The site considered here posed a problem of mixed chemistry. On this Peptidase M60 domain-containing protein from Clupeocephala, helices and loops placed nonpolar alanine, leucine and methionine side chains among glutamates, lysines and asparagines. A binder had to cover the greasy surface while leaving the polar groups either a partner or access to water.

Target sequence: MWVALETYMQLQEQFGWDAFKKVFAAYHTMQNVPNDNKGKMNLYAETFSLAVNRNLAPFFKAWGWPIEPATEEKLSNMSVWSDHPMAQYD

Starting binder, a nanobody (VHH): EVQLVESGGGLVQPGRSLTLSCAASGFTIGNSMMGWYRQAPGKQRELVAAILAGLTNYADSVKGRFTISRDNAKNSIYLQMNSLRPEDTALYYCAADNLRTRVGFDYWGQGTQVTVSS

This is the structural model for those sequences.
């Protein structure tokens, strides 16, 4: 619970509330979204990454999110957020 | 049956523009993640541009020169390619992700060739 809150707080600190608004707006138009937690977490990682034009897969993986290889491929054309807050813990 | 059909490729001189089109049938593209990939001879396929809802992204090598767009009324996406370079020569594919599955891009077109040469 609080672990998820800290994940979102770190995103807010780096990217601001406008990023969250873009993600919410994108979700509002989506249909046939995943019903399972892994699918939801991968879609969120993809959507947030597109909203900020940055590959956030390493950040989410560092938080223990089950990021799939297919998701990493979809984000591969964007610059990686390599200096994210979790990078110091390796 | 889901189909993605690319068009608009051709031979062009460096510095010129092309517009690629991808028409989808068998599903409504408005909610899919759609992308343009390219593959040059002897190279791995790369994601050039993607669109999901109103969000877009681009590979660094094409940022500022290429623009992806979607026209829901025509059930199509487009790739506007400006300031083309010989390095942009490749087979360009349209791809779509069925958001219900977790397997990435489920549907692929056959590709349209773009050749940039003097």
């Amino acid at each position: 619970m609080w672990v998820a809150l800290e994940t979102y707080m770190q995103l807010q600190e780096q990217f601001g509330w406008d990023a969250f608004k873009k993600v919410f707006a994108a979700y509002h138009t989506m249909q046939n979204v995943p019903n399972d937690n892994k699918g939801k977490m991968n879609l969120y990682a993809e959507t947030f990454s597109l909203a900020v034009n940055r590959n956030l897969a390493p950040f989410f993986k560092a938080w223990g999110w089950p990021i799939e290889p297919a998701t990493e491929e979809k984000l591969s054309n964007m610059s990686v957020w390599s200096d994210h807050p979790m990078a110091q813990y390796d | 049956e889901v189909q993605l059909v690319e068009s608009g490729g051709g031979l062009v001189q460096p510095g010129r523009s092309l517009t690629l089109s991808c028409a989808a049938s068998g599903f409504t593209i408005g909610n899919s993640m759609m992308g343009w990939y390219r593959q040059a001879p002897g190279k791995q396929r790369e994601l050039v541009a993607a669109i999901l809802a109103g969000l877009t992204n681009y590979a660094d090598s094409v940022k500022g020169r290429f623009t992806i767009s979607r026209d829901n009324a025509k059930n199509s996406i487009y790739l506007q390619m400006n300031s083309l370079r010989p390095e942009d020569t490749a087979l360009y594919y349209c791809a779509a992700d069925n958001l219900r599955t977790r397997v990435g891009f489920d549907y692929w077109g056959q590709g349209t060739q773009v050749t940039v040469s003097s």

All structures and binding outcomes below were computed, not measured. Residues are numbered sequentially along each chain rather than by an antibody scheme.

## Candidate 1: N31D and L99G

In the computational screen, N31D with L99G was predicted to leave binding about unchanged. In CDR1, Asn31 had rested against target Met30 and Gln31; the aspartate stayed on Met30 and hydrogen-bonded to the backbone of target Gln31 and Asn32. In CDR3, Leu99 had only grazed the target, and glycine made no lasting contact. The starting design remained the running best.

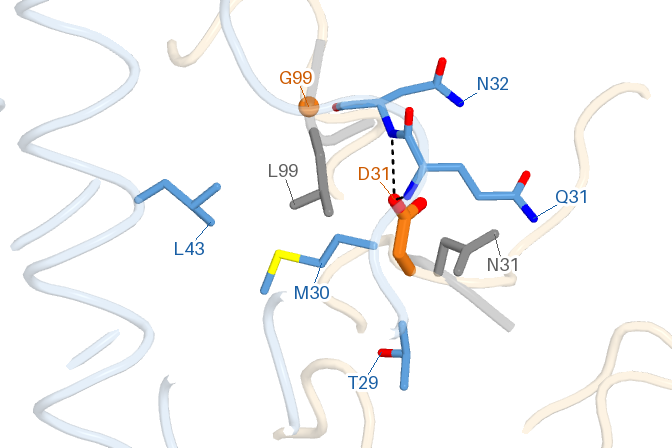
N31D and L99G near target Met30, Gln31, Asn32 and Leu43, with old side chains gray, new ones orange and target residues blue. These views use one predicted model apiece and draw its polar contacts as dashes; some don't hold up in repeat predictions, and the text doesn't count them.

## Candidate 2: N98R

So, the N98R variant versus the running best: they were predicted to bind about equally. Neither asparagine nor arginine at this CDR3 position engaged the target steadily, so the added charge apparently found no partner. Framework Tyr37 gained a hydrogen bond to target Glu73, but the change was not kept.

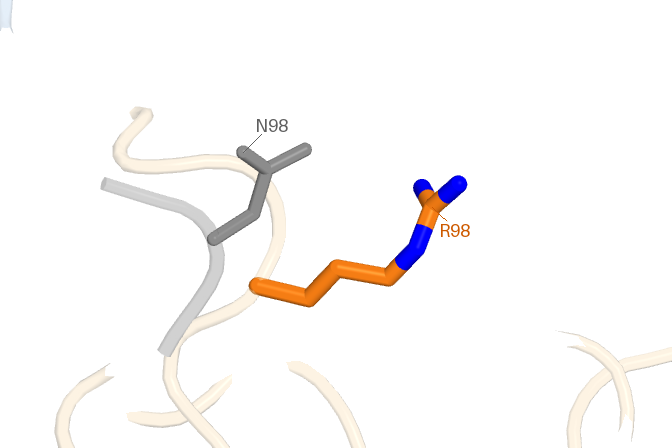
N98R, with no target residue close enough to be drawn.

## Candidate 3: N57L and F105Q

The thing to know about N57L with F105Q is that it greatly weakened the predicted interaction. In CDR2, Asn57 had hydrogen-bonded to target Asn77 and touched Met78, while Phe105 in CDR3 had lain against target Lys74. The variant could not be placed reliably on the target. A leucine side chain cannot hydrogen-bond, and glutamine lacks an aromatic face, but this pairing could not show which loss mattered. Both changes were dropped.

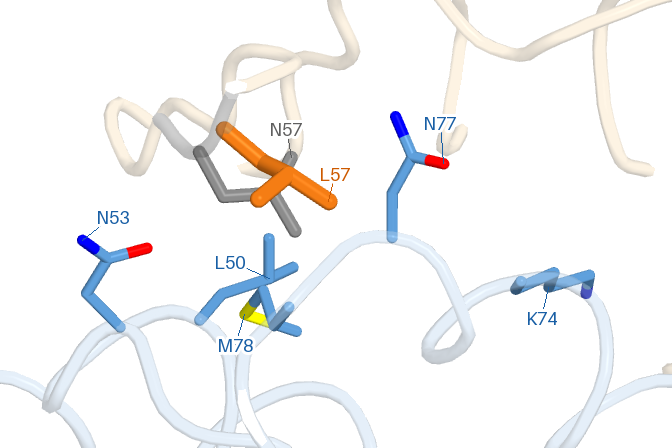
N57L among target Leu50, Asn53, Lys74, Asn77 and Met78.

## Candidate 4: G54Y

The computed binding outlook for G54Y was positive. Gly54 in CDR2 had made no stable contact. Tyrosine lay across target Lys22, Ala25 and Ala26 and hydrogen-bonded to the Lys22 backbone. Alanines leave a helix surface low and accessible, which probably suited a broad ring with a polar tip. This variant became the running best.

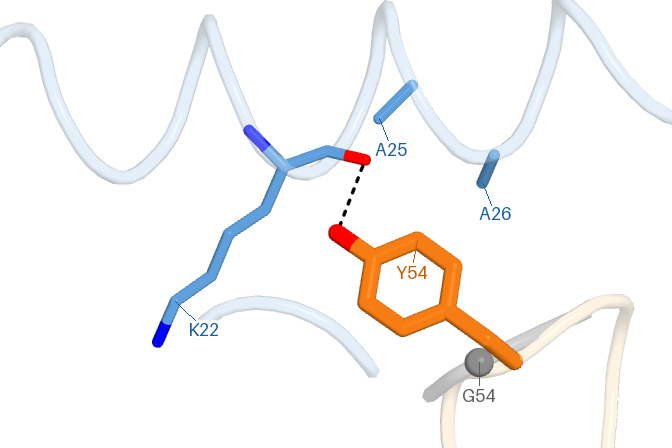
G54Y beside target Lys22, Ala25 and Ala26.

## Candidate 5: Y54D

Relative to the running best, Y54D was predicted to disfavor complex formation. Aspartate kept neither the tyrosine's packing on target Lys22, Ala25 and Ala26 nor its hydrogen bond, and it formed no salt bridge with the lysine. Together with the glycine result, this suggested that the position rewarded reach and surface coverage. The binder kept Tyr54.

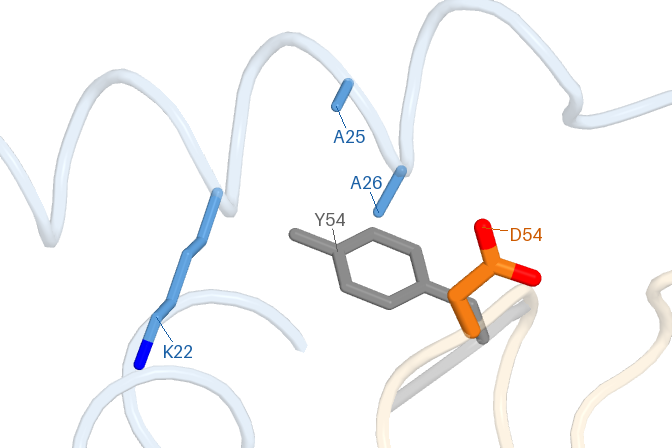
Y54D beside target Lys22, Ala25 and Ala26.

## Candidate 6: F105Q

In the screen, F105Q alone was predicted to leave binding much as it was. Glutamine gave up the ring's contact with target Lys74, but binder Asp106 formed a salt bridge to that lysine, possibly compensating. The change was not adopted.

This pointed to N57L, or the combination, as the trouble in candidate 3, although that binder lacked Tyr54. The hydrogen bond from binder Asn57 to target Asn77 also vanished here, so its loss alone seemed an insufficient explanation.

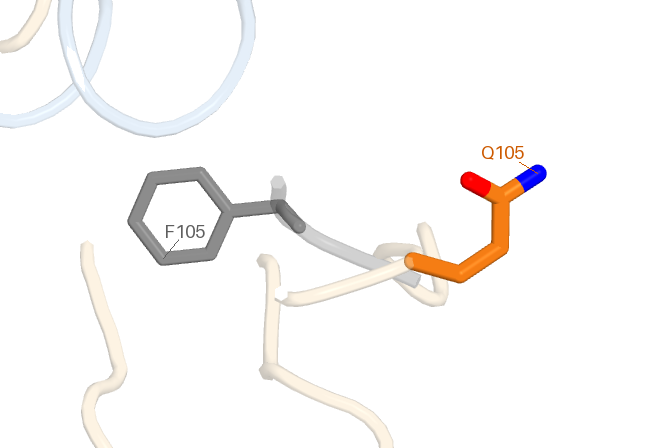
F105Q, with the old binder laid onto the new pose and no target residue near enough to draw.

## Candidate 7: L55Y

So, L55Y versus the running best: the variant was expected to bind more weakly. Leu55 in CDR2 had sat on a nonpolar patch formed by target Ala26, Leu50 and Ala51. Tyrosine left Ala26 and reached target Lys22, taking over the packing and backbone hydrogen bond that binder Tyr54 had made there. The larger ring seemed to compete with its neighbor, and leucine was retained.

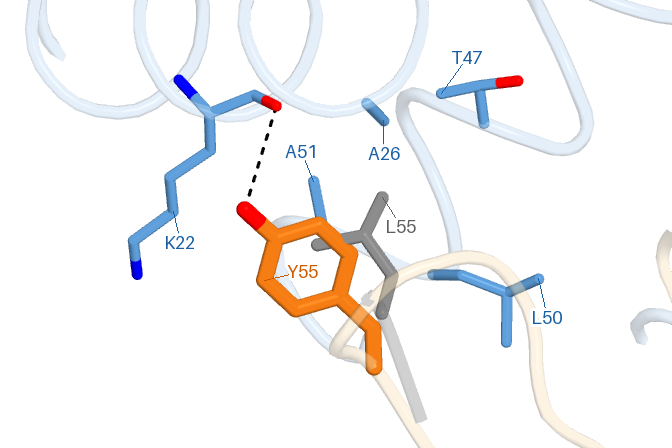
L55Y among target Lys22, Ala26, Thr47, Leu50 and Ala51.

## Candidate 8: D97E

The thing to know about D97E is that it left the modelled interaction essentially alone. Either acid at this CDR3 position formed a salt bridge with target Lys74 while sitting near the like charge of target Glu46. An extra methylene apparently did little to that balance of attraction and repulsion, and the aspartate stayed.

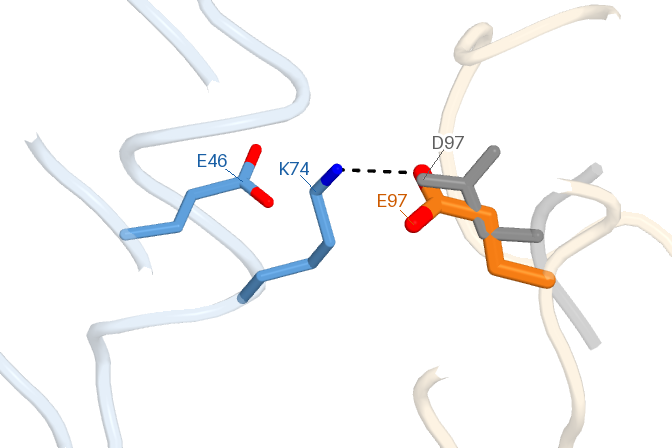
D97E near target Glu46 and Lys74.

## Candidate 9: R102G

For R102G, the predicted binding outlook was positive. Arg102 in CDR3 had touched target Pro34 and Gly39 and paired with Glu46, but it also lay near the positive charge of target Lys74. Glycine merely brushed target Glu68 and Ala70. Meanwhile, binder Arg100 left target Asn32, settled against Leu43 and took over the Glu46 salt bridge.

Removing a well-connected side chain may therefore have let a neighbor serve the same partner more comfortably. The change joined Tyr54 in the running best.

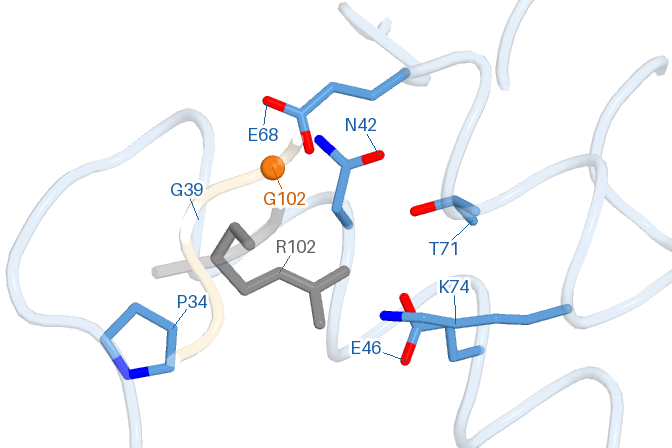
R102G with target Pro34, Gly39, Glu46, Glu68 and Lys74.

## Candidate 10: M33G and L55D

Relative to the running best, M33G with L55D was computed to disfavor complex formation strongly. Met33 in CDR1 had contacted target Glu46, Leu50 and Lys74, and binder Leu55 had covered target Ala26, Thr47, Leu50 and Ala51. No trustworthy bound arrangement emerged for the variant. Glycine removed packing surface, and aspartate is costly to strip of water on a greasy patch; either could have contributed. Neither was kept.

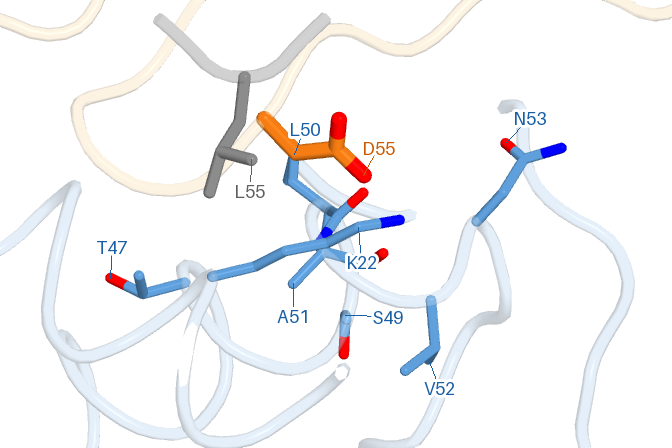
L55D near target Thr47, Leu50 and Ala51, with the variant laid onto the earlier design's pose.

## Candidate 11: M33W and A59Q

In the screen, M33W with A59Q was predicted to strengthen binding. Of the methionine's partners, tryptophan kept only target Lys74, whose long, positively charged side chain can suit an aromatic face. In CDR2, Gln59 rested against target Asn77, which alanine had scarcely reached.

Nearby, framework Leu47 exchanged packing on target Asn77 for a backbone hydrogen bond, binder Asn57 switched its hydrogen bond to target Asn53, and binder Leu52 gained target Leu50. The credit could not be divided, and both changes entered the running best.

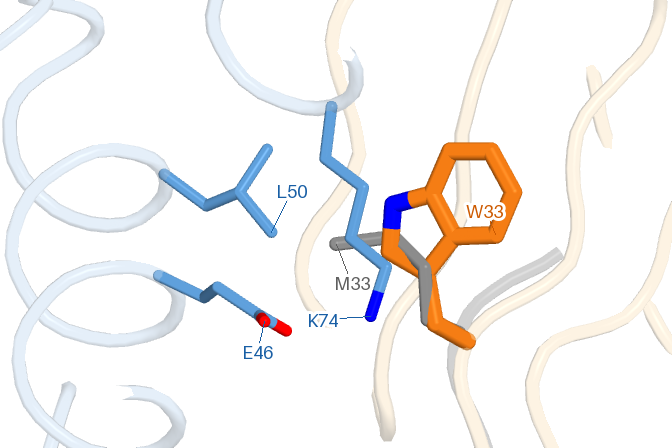
M33W beside target Glu46, Leu50 and Lys74.

## Candidate 12: T101S

So, T101S versus the running best: predicted binding was about the same. Neither small hydroxyl side chain in CDR3 held on to the target. Binder Trp33 gained contacts with target Glu46 and Leu50 while binder Leu52, Leu55 and Phe105 lost some packing, shifts that may have cancelled. Threonine stayed.

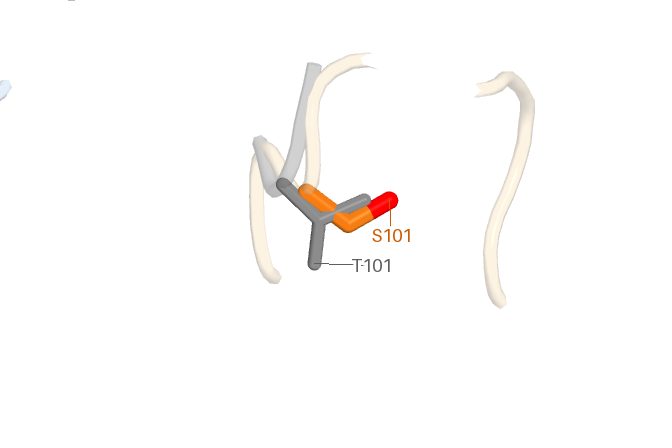
T101S, with no target residue within drawing range.

## Candidate 13: R100T

The thing to know about R100T is that it weakened the predicted interaction. Binder Arg100 had stretched along target Pro34 and Leu43 and formed a salt bridge with Glu46. Threonine, short and uncharged, only skimmed target Asn32. The framework also lost hydrogen bonds to target Glu73 and Asn77, so the cost may have reflected a wider shift as well as lost reach and charge. Arginine was retained.

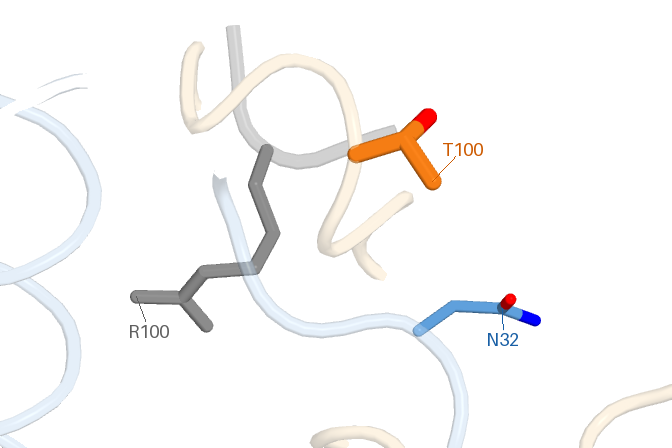
R100T near target Asn32, with the old binder laid onto the new pose.

## Candidate 14: L99G

The computed binding outlook for L99G alone was neutral. Neither residue made a persistent target contact. Curiously, binder Arg100 lost its contacts with target Leu43 and Glu46 at no evident cost, a caution against explaining candidate 13 by the salt bridge alone. The running best kept its leucine.

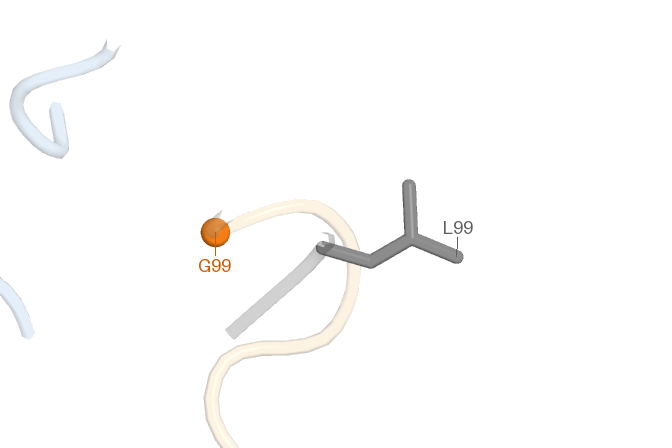
L99G, with no target residue near enough to appear.

## Candidate 15: S32F

Relative to the running best, S32F seemed to leave modelled complex formation unaffected. Ser32 in CDR1 had no regular partner, whereas phenylalanine reached the nonpolar target residues Met30 and Leu43. Binder Trp33 gained contacts too, but binder Leu52, Leu55 and Asn57 lost some. Gains in one loop were perhaps paid for in another, and the change was not kept.

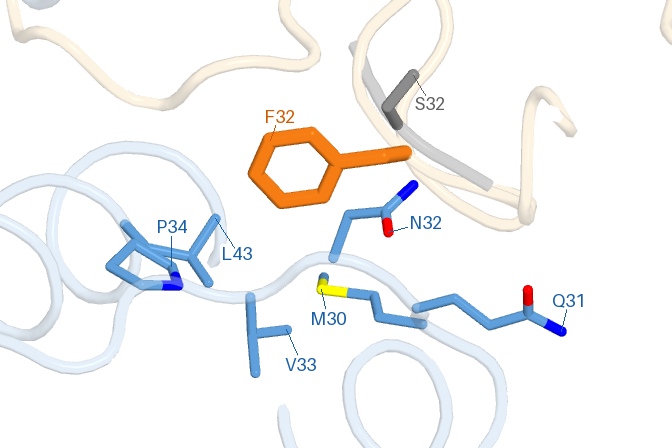
S32F near target Met30, Gln31, Pro34 and Leu43.

## Candidate 16: A53R

So, A53R versus the running best: the variant was predicted to bind far more weakly. Ala53 in CDR2 had fitted against target Ala26. Arginine traded that contact for a hydrogen bond to target Thr29, while binder Asn31 lost its packing there and the framework lost hydrogen bonds to target Glu73 and Asn77. A long, charged side chain probably could not fit without disturbing the interface. Alanine stayed.

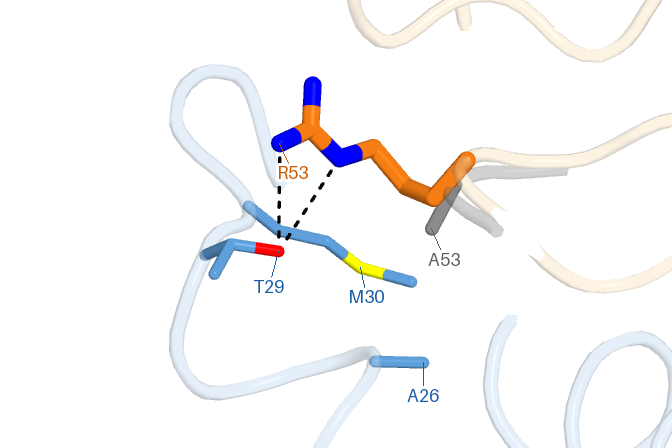
A53R beside target Ala26, Thr29 and Met30.

## Candidate 17: L52F and F105D

The thing to know about L52F with F105D is that it sharply weakened the predicted interaction. In CDR2, Phe52 kept the leucine's contacts with target Met30, Leu43, Glu46 and Leu50 but lost Thr47. Binder Phe105 had lain on target Ala70, Glu73 and Lys74, and aspartate abandoned them all. The rigid ring may have fitted poorly, or the new acid may have been repelled by target Glu73; the effects were not separated. Both changes were dropped.

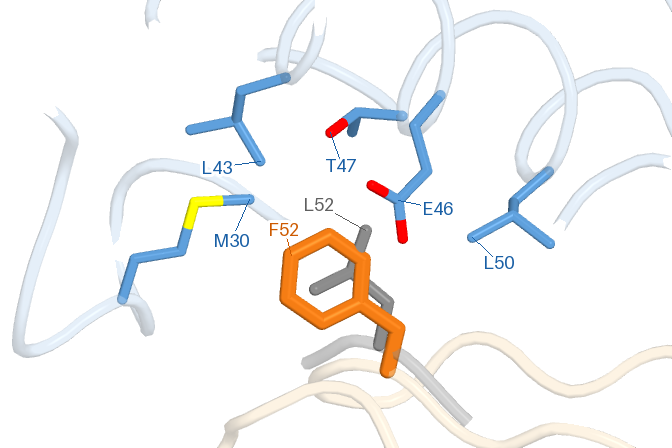
L52F among target Met30, Leu43, Glu46, Thr47 and Leu50.

## The final design and what the predictions favored

The overall best was candidate 11, which carried M33W, G54Y, A59Q and R102G and was predicted to bind far better than the start.

Final sequence: EVQLVESGGGLVQPGRSLTLSCAASGFTIGNSWMGWYRQAPGKQRELVAAILAYLTNYQDSVKGRFTISRDNAKNSIYLQMNSLRPEDTALYYCAADNLRTGVGFDYWGQGTQVTVSS

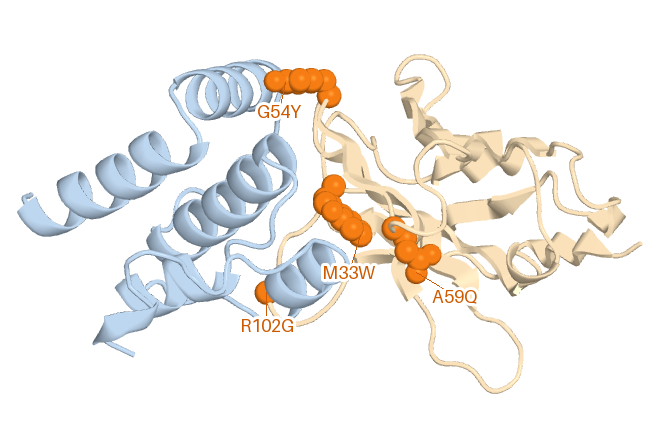
The whole final complex, with the target pale blue, the binder pale orange and side chains that differ from the start as orange spheres.

The predictions favored a largely nonpolar CDR2 core. Binder Leu52 and Leu55 covered the surface around target Thr47 and Leu50, a small residue at binder position 53 fitted against target Ala26, and a tyrosine at 54 extended the coverage to target Lys22. Around this core, binder Asn57 and Gln59 met target asparagines, and framework Tyr37 and the Leu47 backbone supplied hydrogen bonds.

On the charged side, the favored design surrounded target Lys74 with binder Trp33, Phe105 and an acid at 97, although glutamine was tolerated at 105. Near target Glu46, the predictions preferred arginine at binder position 100 with glycine at 102.

They disfavored arginine at binder position 53, aspartate at 54, tyrosine at 55 and threonine at 100, along with N57L paired with F105Q and the paired changes that put acids in place of nonpolar contacts. Changes at binder positions 98, 99 and 101, which had little or no contact with the target, offered no predicted gain.